# Substitutions in a minibinder against TusB/DsrH

The target was the sulfur relay protein TusB/DsrH from Simiduia.

Target sequence: MNALHLLNRTREHPAFSQCLRTAPGNTLLLLADAVYELQDANSPLWRLAGTRLLALEPDILARGVAPANAVESLSYDDFVLLTTQHRPIVSWY

Starting binder sequence: MKEELKELLEEIEENFENNAEEFAKLLATIGLERFKNVYTKAIKTRVKELEEDDADEEDIEEFWDIYQDKFNEYAKKILEERKKQ

Modelled complex:
Amino acid sequence: MNALHLLNRTREHPAFSQCLRTAPGNTLLLLADAVYELQDANSPLWRLAGTRLLALEPDILARGVAPANAVESLSYDDFVLLTTQHRPIVSWY
Amino acid sequence: MKEELKELLEEIEENFENNAEEFAKLLATIGLERFKNVYTKAIKTRVKELEEDDADEEDIEEFWDIYQDKFNEYAKKILEERKKQ
Repeated sequence: MNALHLLNRTREHPAFSQCLRTAPGNTLLLLADAVYELQDANSPLWRLAGTRLLALEPDILARGVAPANAVESLSYDDFVLLTTQHRPIVSWY
Repeated sequence: MKEELKELLEEIEENFENNAEEFAKLLATIGLERFKNVYTKAIKTRVKELEEDDADEEDIEEFWDIYQDKFNEYAKKILEERKKQ
């Protein structure tokens, strides 16, 4: 199974770059304030090779985020399902 | 019980043990009943995929009995740890 990476930080936080170094080849789910990165068409998130980029829809809606490019969004139920499909799950908070 | 079902139970245990913090956050956000329903639905799909080989019905019943007990144990443990925070 591929790893699931959870990221709740934007580029100003060291966890952001640390997460991006390990995300290629895995699944990355953006949570909380990390979804603000999606507004920037120049975000490094858009250039991650071989990464399934996901964002939590409730967090996008709560923040009024308009993604600059198409991104797969998940409900809370989808998030629960995702946890059953990946090993390990690594949090970058 | 069929080996694949035993392995699935071990996978579920490992998933809860290794991801307790994330599951605690989900439980706090959507509640135990919704979390359990969605998680169990996903496991039902996994079990159905294993049944394609004509699995013994008694093995499937045993799996679900064990699953319910273990799920309740894991949920209790996570909720108790959250109260300490």

All structures and binding effects described here came from computation rather than measurement.

## N15→Q and Y39→L

The binder substitutions N15→Q and Y39→L amounted to a large predicted loss for binding. In the starting design, N15 on helix 1 hydrogen-bonded to the backbone of target T83, while Y39 on helix 2 lay against target V80 and T84. The variant could not be placed reliably, leaving either substitution potentially responsible.

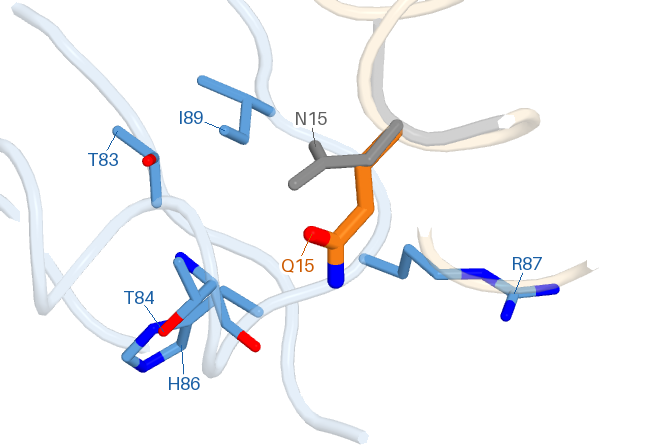
N15→Q near target T83 and T84, with the variant overlaid on the earlier pose (old side chain gray, new orange, target residues blue). These views use one predicted model apiece and draw its polar contacts as dashes; the discussion ignores those that don't recur across predictions.

## E11→N and V38→Q

In brief, E11→N with V38→Q likely meant much worse binding. Binder E11 had only grazed target M1, T84 and R87, whereas V38 rested on target D77 and V80. Glutamine may have been too long there, but no dependable pose emerged.

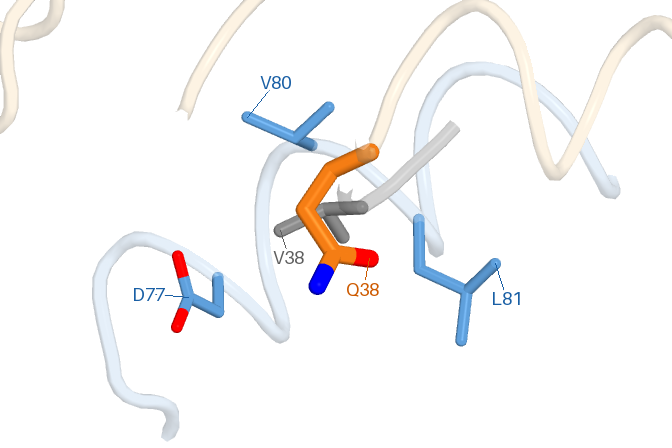
V38→Q beside target D77, V80 and L81.

## E11→T and R46→I

Between the running best and the E11→T, R46→I variant, the running best was by far the better predicted binder. Both original residues only brushed the target, near its M1 and T84. Such light contacts did not explain the loss, and the variant's placement was uncertain.

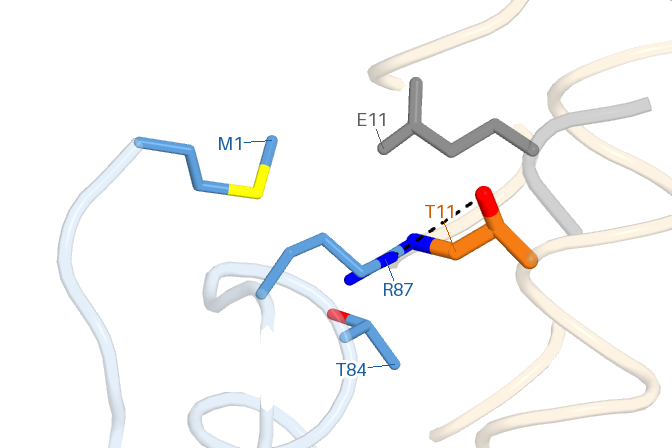
E11→T near target M1, T84 and R87.

## V38→Y and A42→M

V38→Y with A42→M was expected to weaken binding greatly. Both sites on binder helix 2 had held small side chains, V38 against target D77 and V80 and A42 against target T84. No convincing complex formed, perhaps because the added bulk held the helices apart.

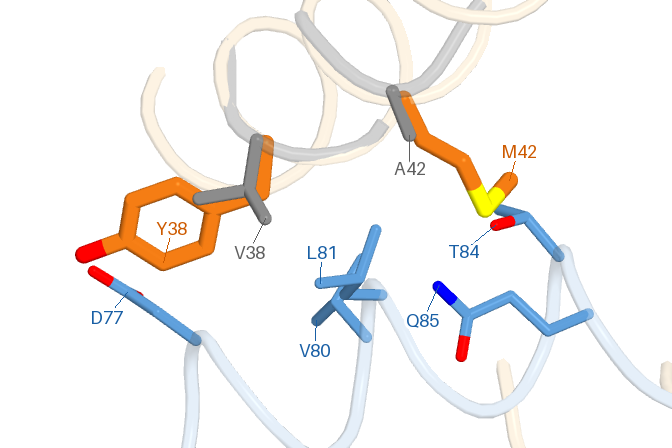
V38→Y and A42→M near target V80 and T84, with the variant overlaid on the earlier pose.

## I30→V and V38→P

With I30→V and V38→P installed, the binder was predicted to be far inferior and lacked a reliable pose. Valine shortened a side chain that had touched target Y76. Proline, which has no backbone NH, may have distorted binder helix 2 opposite target D77 and V80.

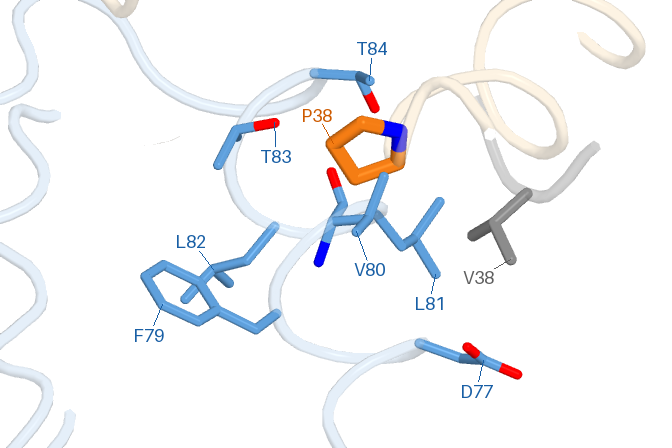
V38→P near target D77 and V80, with the variant overlaid on the earlier pose.

## R34→K and F35→H

For R34→K with F35→H, the computed verdict was severe impairment. Binder R34 had formed a salt bridge with target D77, and F35 had covered target V80. Lysine kept the charge, but histidine was a more polar partner for valine. Without a trustworthy pose, their effects remained unclear.

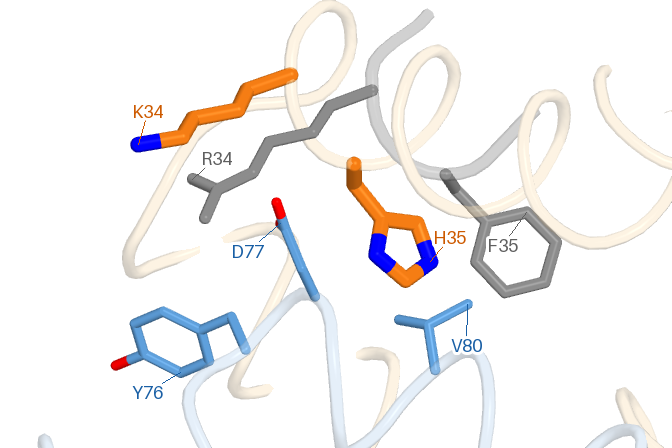
R34→K and F35→H beside target Y76, D77 and V80.

## F23→Y and V38→N

F23→Y with V38→N represented a predicted gain for binding. Binder Y23 kept the ring contact with target T83 and added a hydrogen bond to it. N38 still met target D77 and V80, now hydrogen-bonding to D77, and binder E11 gained a salt bridge with target R87. Either substitution could have helped, and the variant became the running best.

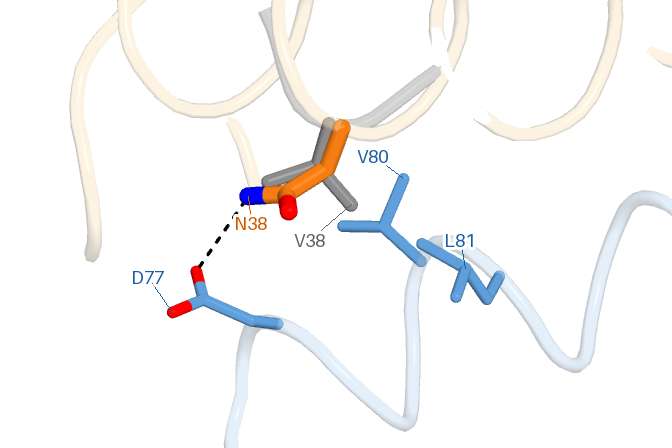
V38→N beside target D77, V80 and L81.

## E14→Y and Y39→I

Put briefly, E14→Y with Y39→I likely gave much poorer binding. The first removed a binder carboxylate paired with target R87, and the second removed the ring lying on target V80 and T84. Either loss might explain why no credible pose was found.

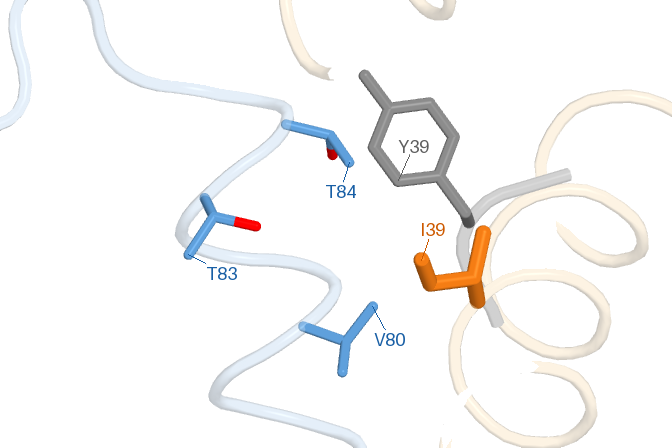
Y39→I near target V80, T83 and T84.

## E22→R and N38→V

Of the running best and the E22→R, N38→V variant, the better predicted binder was the variant. On binder helix 1, E22 had touched target L6 and Y93, hydrogen-bonding to the latter. R22 retained L6 and bonded instead to S91 on a target strand. Restoring V38 gave up the bond to target D77, which thus appeared dispensable. Binder N19 also left target I89, and binder R46 lost a bond to the target T84 backbone. The contacts did not readily explain the gain. Both substitutions were carried forward.

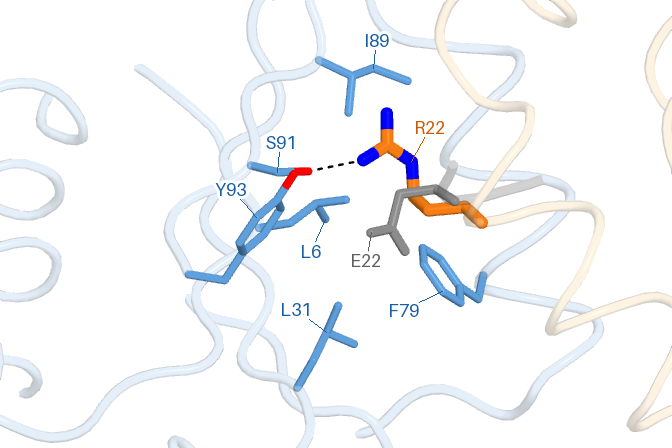
E22→R among target L6, S91 and Y93.

## R34→Q and F35→Y

R34→Q with F35→Y was expected to weaken binding sharply. Glutamine removed the charge that had paired with target D77, and tyrosine added a hydroxyl to the ring against nonpolar target V80. Either could have mattered, but the pose was too uncertain to tell.

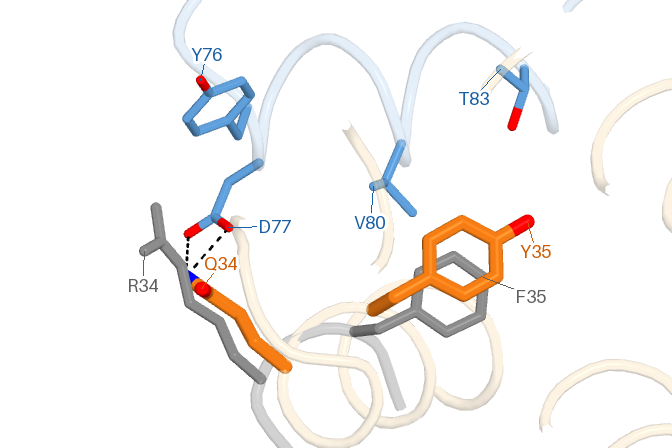
R34→Q and F35→Y beside target D77 and V80.

## A42→G and K70→Q

Carrying A42→G and K70→Q, the binder was predicted to be far superior. Binder A42 had rested on target T84, whereas G42 made a backbone hydrogen bond to target Q85. Binder N19 regained target I89, and R22 added bonds to target N8 and Y93. Position 70, on binder helix 3, had no lasting target contact in either form. Removing the methyl group may have allowed a closer approach, although glycine was not tested alone. This variant became the running best.

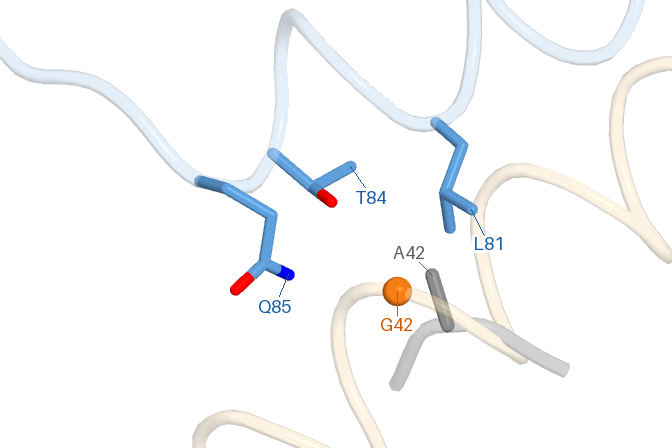
A42→G beside target L81, T84 and Q85.

## E14→N and Y23→K

When E14→N and Y23→K were introduced, the modelled result was marked impairment. Neutral N14 lost the salt bridge to target R87. K23 still hydrogen-bonded to target T83 but lacked the ring's packing, and a new bond from binder N19 to target S91 apparently did not compensate.

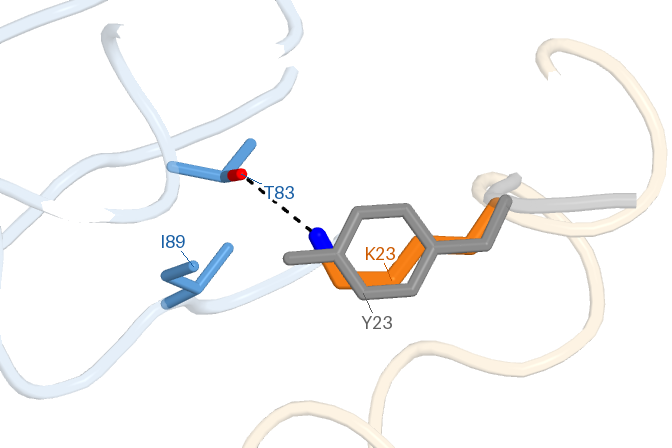
Y23→K near target T83 and I89.

## N15→G and R46→H

N15→G with R46→H was a heavy predicted loss for binding. Glycine gave up the bond to the target T83 backbone and may have loosened binder helix 1. H46 kept arginine's bond to the target T84 backbone but no longer reached target M1. The salt bridge between binder E14 and target R87 also disappeared.

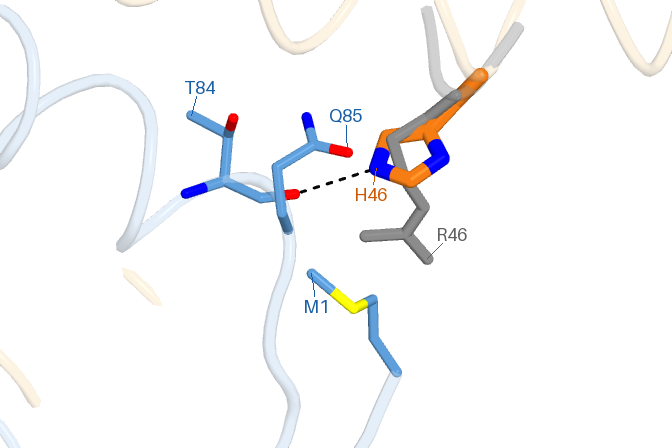
R46→H near target M1, T84 and Q85.

## E11→Y and R22→I

In short, E11→Y with R22→I likely left binding about the same. Binder E11 had leaned on target R87, while Y11 also covered target M1, T84 and H86 and bonded to the backbone of T83, T84 and H86. I22 touched target L6 and F79 but lost arginine's hydrogen bonds and its contact with target Y93. These changes may have cancelled, and the running best was retained.

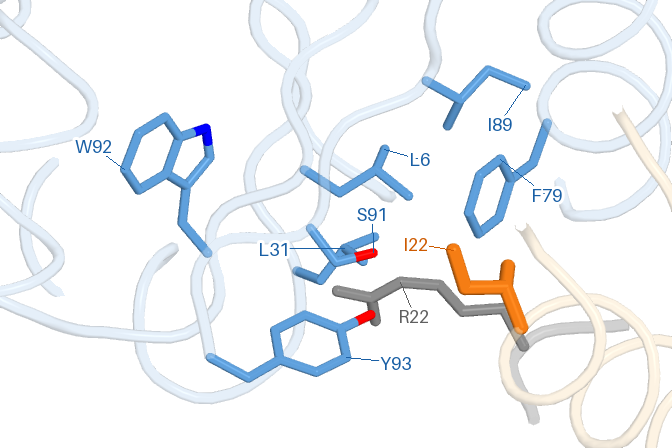
R22→I among target L6, F79, S91 and Y93.

## E11→M and L26→Y

Between the running best and the E11→M, L26→Y variant, predictions strongly favored the running best. M11 added contact with target T84 while keeping R87. Binder L26 had nestled against target Y76, F79 and V80, but Y26 retained only Y76, suggesting that the ring fitted poorly. Binder N19 also slipped off target I89.

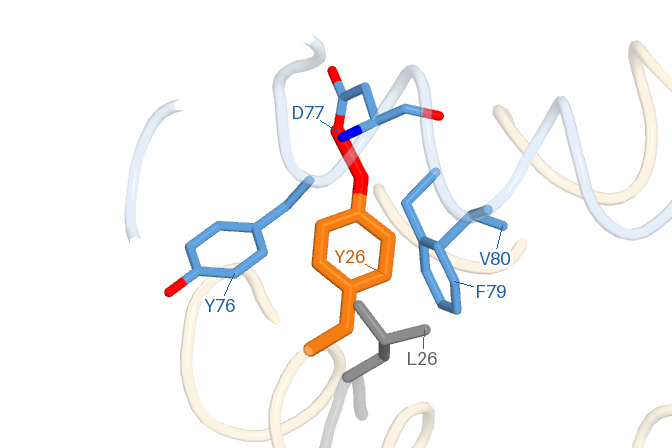
L26→Y beside target Y76, F79 and V80.

## E11→H and L26→F

E11→H with L26→F was expected to weaken binding substantially. H11 stayed against target R87 and added a bond to the target H86 backbone. F26 kept leucine's partners, but binder I30 lost target Y76, N19 lost target I89, and R22 lost its bond to target N8. The larger ring may have displaced helix 1, although position 11 could also have contributed.

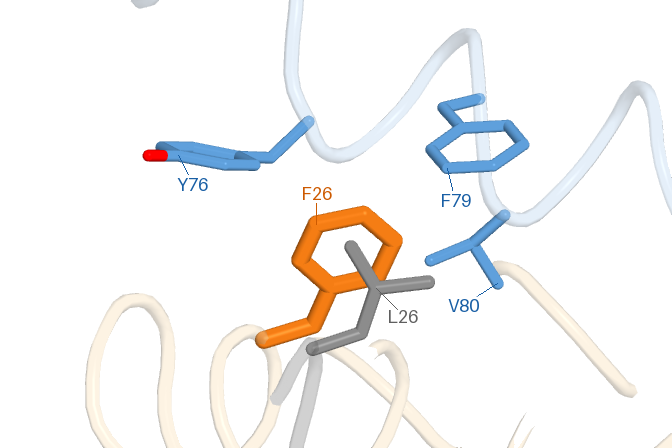
L26→F beside target Y76, F79 and V80.

## Final design and target preferences

The best design carried E22→R, F23→Y, A42→G and K70→Q. It had a confidently modelled interface and was predicted to bind far better than the starting design.

Final binder sequence: MKEELKELLEEIEENFENNAERYAKLLATIGLERFKNVYTKGIKTRVKELEEDDADEEDIEEFWDIYQDQFNEYAKKILEERKKQ

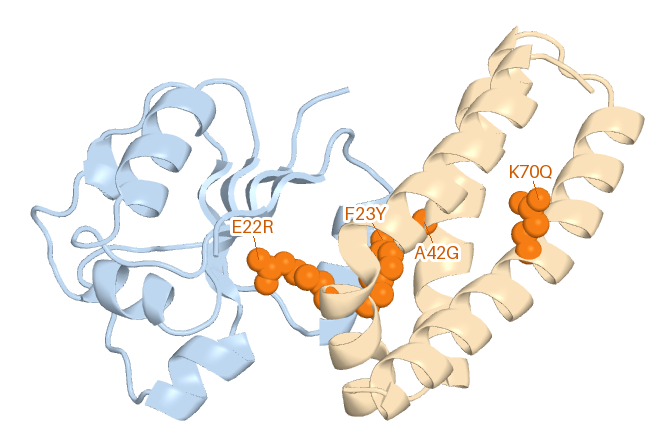
The final complex, with the target pale blue, the binder pale orange and side chains that differ from the start as orange spheres.

Because substitutions came in pairs, preferences at single positions remained inferences. The predictions favored nonpolar cover for the target helix around Y76, F79 and V80, supplied by binder L26, I30, F35 and V38, with aromatic Y23 and Y39 against target T83 and T84. They favored complementary charges at the edges, binder E14 for target R87 and binder R34 for target D77. Binder N15 and R46 provided hydrogen bonds to the target backbone, and R22 reached target N8, S91 and Y93, although position 22 and position 11 tolerated a joint change.

Small residues were favored on helix 2, namely valine or asparagine at binder position 38 and glycine at 42. The predictions argued against bulk at those sites, proline at 38, rings at 26, polar replacements at 35, and removing the rings at 23 and 39, the asparagine at 15 or either edge charge.